# Reading a minibinder's interface with a PglD N-terminal domain-containing protein

The starting design is a 77-residue helical minibinder set against a PglD N-terminal domain-containing protein from Anaerovibrio. All structures here come from computer models, and every effect on binding is a prediction drawn from them, with nothing measured.

Target sequence: MKELALLGGGGLALELIEYMMDDDIKIAGYFAPQEDSDCSQYISYLGDERVNYSKNLKYLLASGLTSLRSKMMNFIESHNLESGQFISRKAHVSSMAKLGKGIVITPFVSVTGNPIIGDYVFMNIYSNISHHAVVGNNVVLGPGSRVNGHCSLGNNISLGSNACLIPGTTLAEGVEIGILSYPRRKVSSNKFVLAPPIKAIDKI

Starting design: SLAQALRQAIEKAVDEGIYSGEEILEELAEAVKQYAKDNGGKIDKDEAYGLLDFYGEQLGISPEKREEKIQELLKQL

The binder's first helix and the loop after it lie against the target's Leu65, Ser67, Leu68 and Lys71, while its Arg7 reaches over to the target's Glu176. Its third helix runs across the target's Ile179, Phe192, Leu194 and Pro197 and ends near Gly64. Each mutant is made from, and compared with, the parent sequence, meaning the best design so far.

## The loop after the first helix

G17R puts a long, positively charged side chain in the binder's loop, where Gly17 only grazes the target's Arg50. The mutation is predicted to make the binder hold the target better, and it joins the parent sequence.

Arg17 forms salt bridges with the target's Asp48 and Glu49 and packs against Pro33 and Arg50. The acidic pair probably more than compensates for the like charge of Arg50. The binder's nearby Tyr19 also gains a hydrogen bond to the target's Glu49 and contact with Ala32 and Met72.

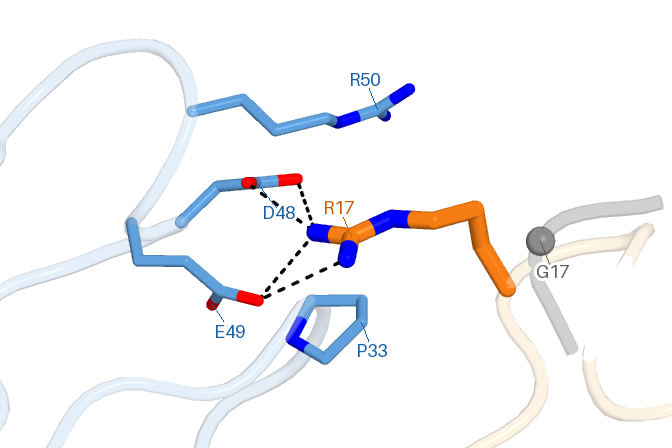
G17R beside the target's Pro33, Asp48, Glu49 and Arg50, with the old residue in gray, the new side chain in orange and target residues in blue. Dashes in these pictures mark polar contacts in a single prediction; the text follows the consensus of the predictions, so the two can differ.

## The face of the third helix

E11F/F54Y changes two helices. In the first, the binder's Glu11 makes only marginal contact with the target's Ser67. In the third, Phe54 lies across the target's Ser158, Gly160, Glu176, Ile177, Gly178 and Phe192. Once both mutations are in the sequence, affinity is expected to be lower, so neither is kept.

Phe11 finds no steady partner, while Tyr54 hydrogen-bonds to the target's Ser158 and Glu176. A buried hydroxyl must give up its water, and the new bonds may not repay that cost, but Phe11 could also be responsible.

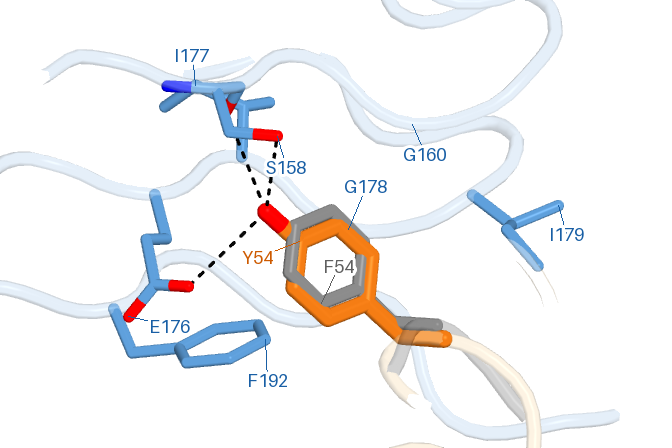
F54Y among the target's Ser158, Gly160, Glu176, Ile177, Gly178, Ile179 and Phe192.

Y55Q replaces the binder's Tyr55, which packs against the target's Leu65, Glu176 and Phe192 and hydrogen-bonds to Glu176. In terms of predicted binding, this is a step backward, and the tyrosine stays.

Gln55 preserves the hydrogen bond but loses the packing, and the binder's Arg7 loses its salt bridge to the target's Glu176. The ring seems to matter in its own right, filling space and perhaps organizing the polar contacts around it.

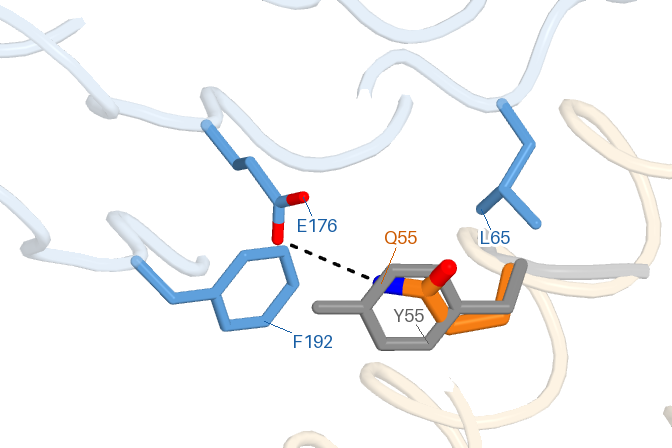
Y55Q with the target's Leu65, Glu176 and Phe192.

E57M alters the binder's Glu57, which hydrogen-bonds to the backbone and side chain of the target's Ser161 and rests against Ile179. Following this mutation, the modelled complex is less stable, and the parent sequence stands.

Met57 packs against the target's Pro143, Gly160, Ser161 and Ile179, but the hydrogen bonds are gone. A carboxylate is well suited to backbone NH and serine hydroxyl groups, and broader nonpolar contact is apparently a poor substitute.

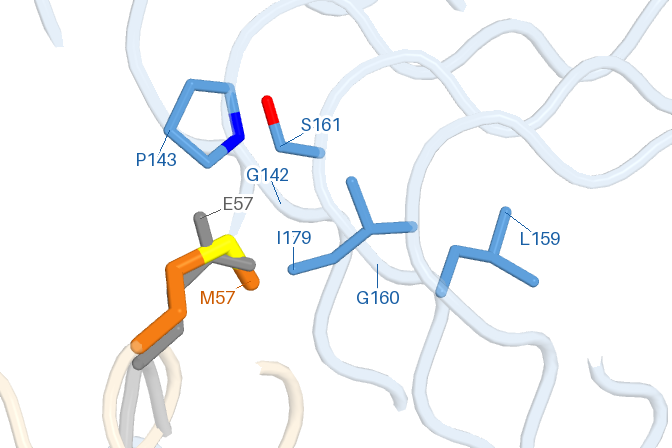
E57M near the target's Pro143, Gly160, Ser161 and Ile179.

G50Q/L59A adds a side chain at the binder's Gly50, which hardly reaches the target's Leu194, and shortens Leu59, which rests on the target's Leu65. Together they are predicted to make the design bind better, and both are carried forward.

Gln50 packs against the target's Leu194 and hydrogen-bonds to the backbone of Ala195. Ala59 still touches the target's Leu65, now joined by the binder's Ile24 and Gln58. Filling a gap at one site and making room at the other could both help, as could removing a flexible glycine from a helix. Their shares cannot be separated.

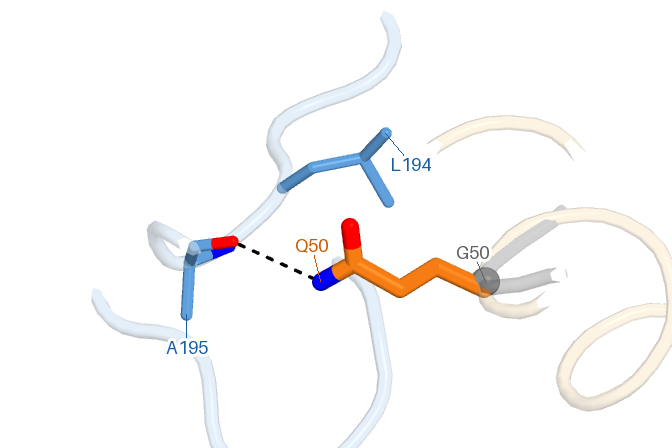
G50Q beside the target's Leu194 and Ala195.

## Contacts along the loop and third helix

R17A/E57F replaces the binder's Arg17, salt-bridged to the target's Asp48 and Glu49, and Glu57, hydrogen-bonded to the target's Ser161. With these mutations in place, computed affinity is much lower, and both are discarded.

Ala17 just brushes the target's Arg50, and Phe57 packs only against Pro143. The binder's Tyr19 also loses its hydrogen bond to the target's Glu49. The large drop plausibly reflects the loss of polar anchors at two separate sites.

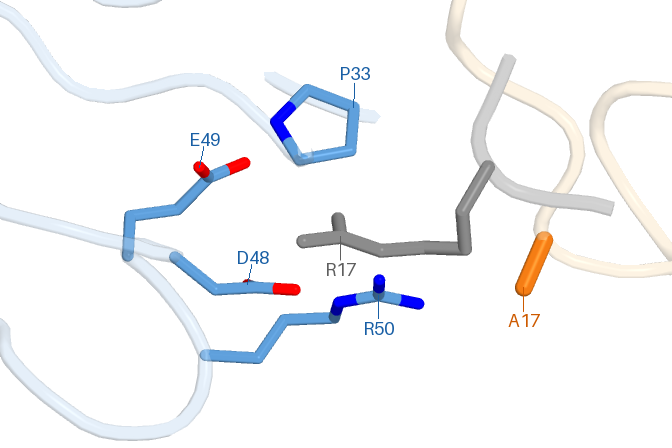
R17A with the target's Pro33, Asp48, Glu49 and Arg50.

L51F puts an aromatic ring in place of the binder's Leu51, which sits against the target's Phe192 and Leu194. For predicted binding, this is neither a clear gain nor a clear loss, so the parent sequence keeps leucine.

Phe51 touches the same target residues. This nonpolar patch appears to accept different hydrophobic shapes without rewarding extra bulk.

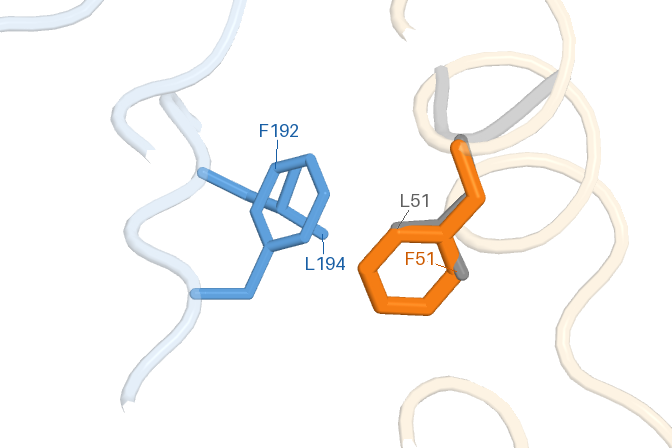
L51F against the target's Phe192 and Leu194.

R17H/Y19I changes two residues in the binder's loop. Arg17 pairs with the target's Asp48 and Glu49. Tyr19 hydrogen-bonds to that same Glu49 and nestles among the target's Gly8, Ala32, Pro33, Leu68 and Met72. After these mutations, the complex is predicted to be less stable, and neither is adopted.

His17 hydrogen-bonds to the target's Arg50 and Lys71 but forms no salt bridge, as suits a shorter, mostly neutral side chain. Ile19 touches only the target's Pro33 and Leu68, and the binder's Asp15 loses its salt bridge to Lys71. Lost charge pairing and reduced packing may both contribute.

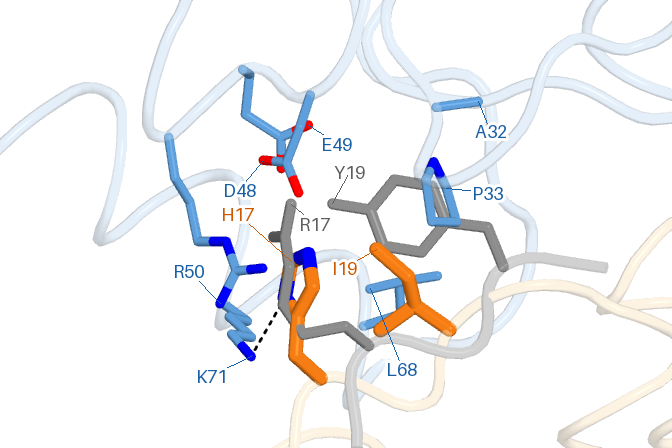
R17H/Y19I among the target's Ala32, Pro33, Asp48, Glu49, Arg50, Leu68 and Lys71.

Y19R/G60Y replaces the binder's Tyr19, seated in that pocket between the target's Pro33 and Leu68, and Gly60, which skims the target's Gly11 and Leu12. The pair makes the design bind worse in the prediction and is set aside.

Arg19 forms a salt bridge with the target's Glu49 but packs only against Pro33 and Leu68. Tyr60 packs against the target's Gly11 and Leu12 and hydrogen-bonds to Glu15 and Asn124, while the binder's Gln58 loses its backbone hydrogen bond to the target's Gly64. An underfilled pocket or a disturbed helix end could outweigh the new contacts.

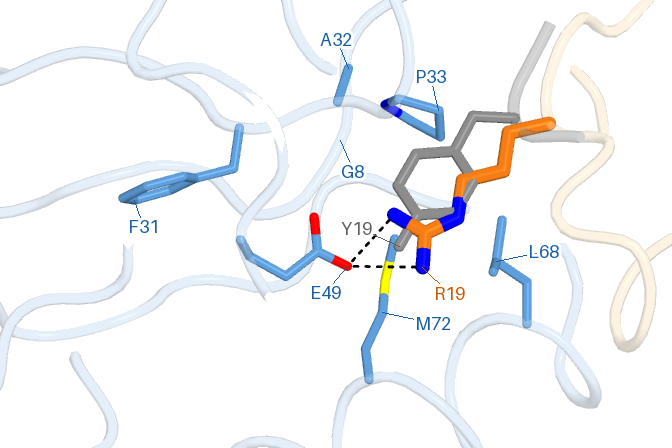
Y19R with the target's Gly8, Phe31, Ala32, Pro33, Glu49, Leu68 and Met72.

D15E/F54W lengthens the binder's Asp15, salt-bridged to the target's Lys71, and enlarges Phe54, which lies on the target's Gly160, Glu176, Gly178 and Phe192. Once these are introduced, predicted affinity falls sharply, and the parent sequence is unchanged.

Glu15 keeps the salt bridge. Trp54 hydrogen-bonds to the backbone of the target's Ile177 but leaves Gly160, and the binder's Glu57 loses its backbone bond and packing with the target's Ser161. Glycines expose a close-fitting backbone surface, where a larger ring may displace the helix. That would fit the Tyr54 mutant too, though neither ring is tested alone.

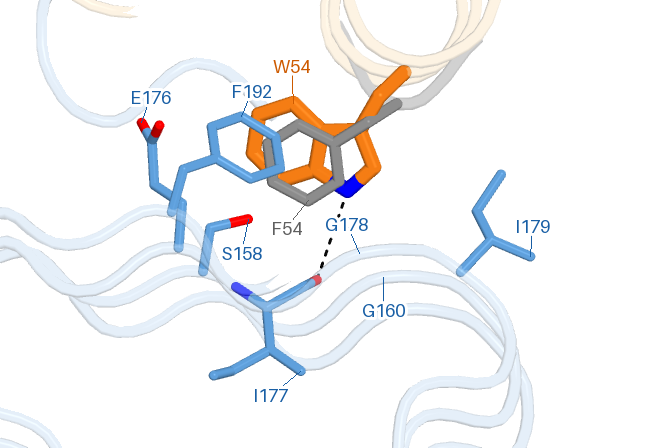
F54W among the target's Ser158, Gly160, Glu176, Ile177, Gly178, Ile179 and Phe192.

Y19I is now made by itself, removing the binder's ring from the pocket formed by the target's Gly8, Ala32, Pro33, Glu49, Leu68 and Met72. As far as modelled binding goes, it is a step down from the parent sequence, and Tyr19 remains.

Ile19 again reaches only the target's Pro33 and Leu68, with no hydrogen bond to Glu49. Isoleucine is nonpolar but short, and arginine has reach but no ring. Tyrosine probably suits the pocket because it supplies both a broad surface and a polar tip.

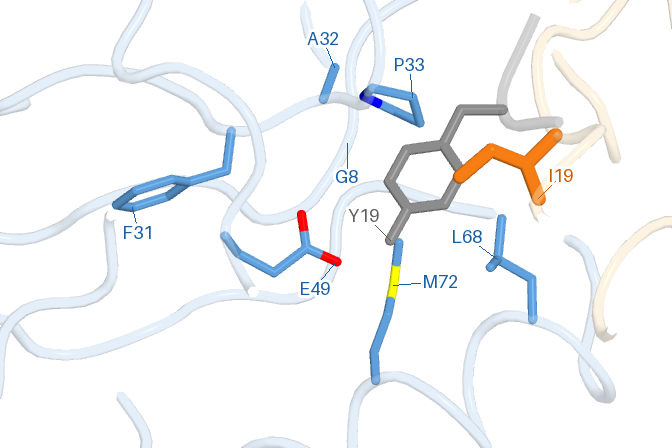
Y19I with the target's Gly8, Phe31, Ala32, Pro33, Glu49, Leu68 and Met72.

R17W/E57M revisits the binder's Arg17, paired with the target's Asp48 and Glu49, and Glu57, bonded to the target's Ser161. Following these mutations, the computed complex is far less stable, and both are dropped.

Trp17 hydrogen-bonds to the target's Glu49 and packs against Arg50, Lys71 and Phe75, but offers no positive charge. Met57 scarcely meets the target's Ser161 or Ile179. E57M alone costs less, in an earlier parent sequence, which suggests that losing the arginine adds to the damage.

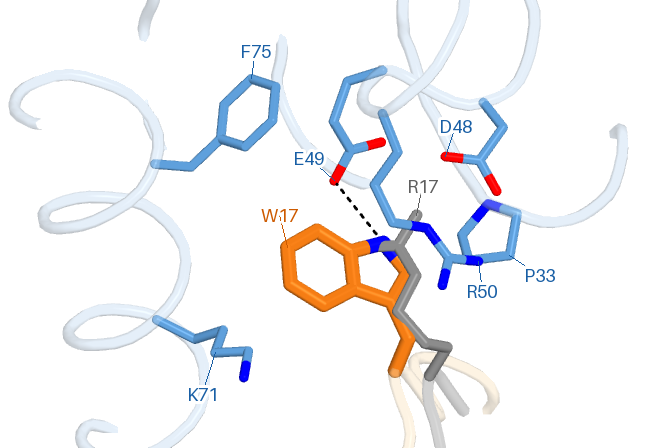
R17W beside the target's Pro33, Asp48, Glu49, Arg50, Lys71 and Phe75.

## Around the target's Leu65 and Leu194

L51M/Q58M changes the binder's Leu51, which packs against the target's Phe192 and Leu194, and Gln58. That glutamine touches the target's Leu65, hydrogen-bonds to Ser158 and shares a backbone hydrogen bond with Gly64. These mutations are expected to make the design bind better, and both enter the parent sequence.

Met51 keeps the same partners. Met58 gives up the bond to the target's Ser158, retains the backbone bond and packs against Gly64 as well as Leu65. The binder's Phe54 gains contact with the target's Ser158. A flexible, nonpolar side chain may fit this corner better than an amide, but neither methionine is tested separately.

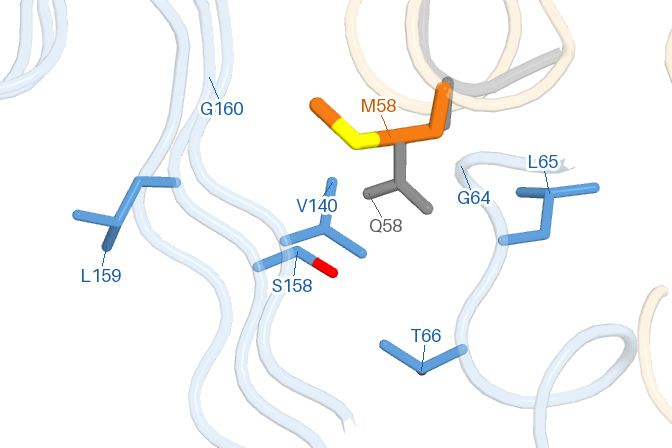
Q58M among the target's Gly64, Leu65, Thr66, Val140, Ser158, Leu159 and Gly160.

E47Y/A59I enlarges the binder's Glu47, which leans on the target's Leu194, and Ala59, which touches the target's Leu65. With both in the sequence, affinity is predicted to be lower, so they are left out.

Tyr47 extends to the target's Pro197. Ile59 still meets the target's Leu65, which gains contact with the binder's Ile10 but loses Ile24. Crowding at position 59 would agree with the earlier gain from the pair containing L59A, although Tyr47 may also be at fault.

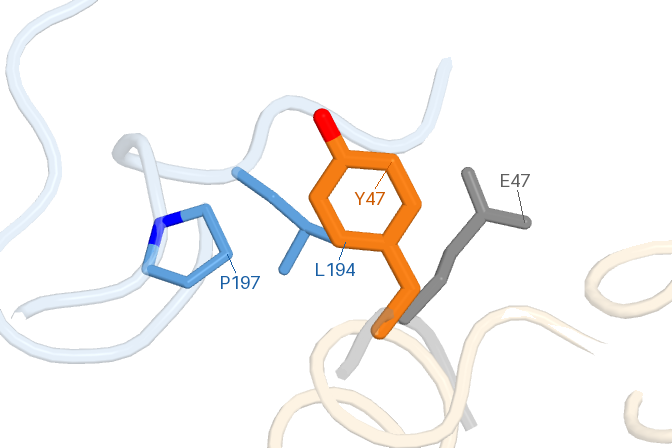
E47Y beside the target's Leu194 and Pro197.

## The face of the first helix

R7K/V14S replaces the binder's Arg7, which forms a salt bridge with the target's Glu176 and hydrogen-bonds to the backbone of Asn190 and Lys191. It also replaces Val14, packed against the target's Ser67, Leu68 and Lys71. In terms of predicted binding, the mutant is about level with the parent sequence, which is retained.

Lys7 loses those bonds and only grazes the target's Asn190. Ser14 keeps the packing and adds hydrogen bonds to the target's Ser67 and the backbone of Leu68. The changes may offset each other, or both may matter little; the contacts cannot tell us which.

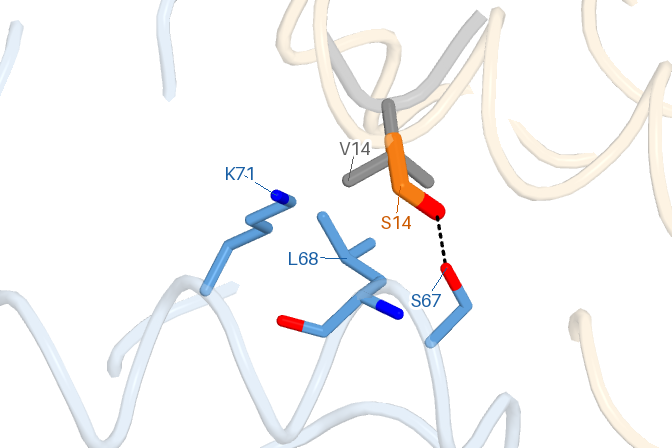
V14S with the target's Ser67, Leu68 and Lys71.

## What this target wants from a binder

The best design carries G17R/G50Q/L51M/Q58M/L59A. It is predicted to bind far better than the starting design, and its interface is modelled with confidence.

Final design: SLAQALRQAIEKAVDERIYSGEEILEELAEAVKQYAKDNGGKIDKDEAYQMLDFYGEMAGISPEKREEKIQELLKQL

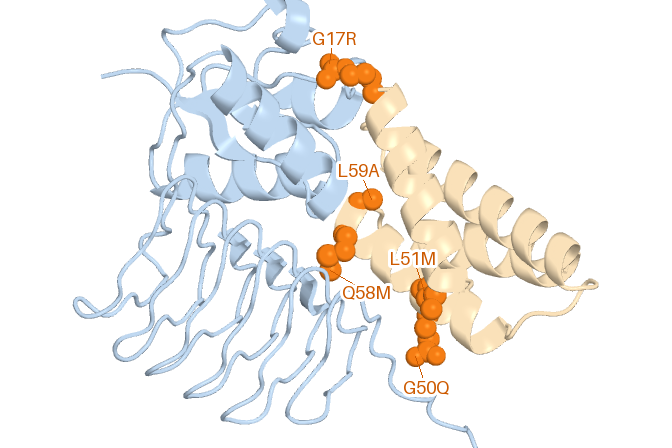
The whole final complex, with the target in pale blue, the binder in pale orange and side chains that differ from the start as orange spheres.

The predictions favor a binder anchored by both its loop and its third helix. Single mutations give the clearest evidence. In the loop, they support arginine at position 17 for the target's Asp48 and Glu49, and tyrosine at 19 for the pocket between Pro33 and Leu68. On the helix, they support tyrosine at 55 against the target's Glu176 and Phe192, and glutamate at 57 for Ser161.

Paired mutations give more tentative support to phenylalanine at binder position 54, glutamine at 50, methionine at 58 and a small residue at 59. Position 51 appears to tolerate several hydrophobic side chains.

The predictions argue against removing the charge at 17, giving up the rings at 19 and 55, trading the hydrogen bonds at 57 for nonpolar contact and, less certainly, adding bulk at 54 or 59. Several mutants gain contacts yet lose predicted affinity, so the favored additions are those that leave these anchors in place.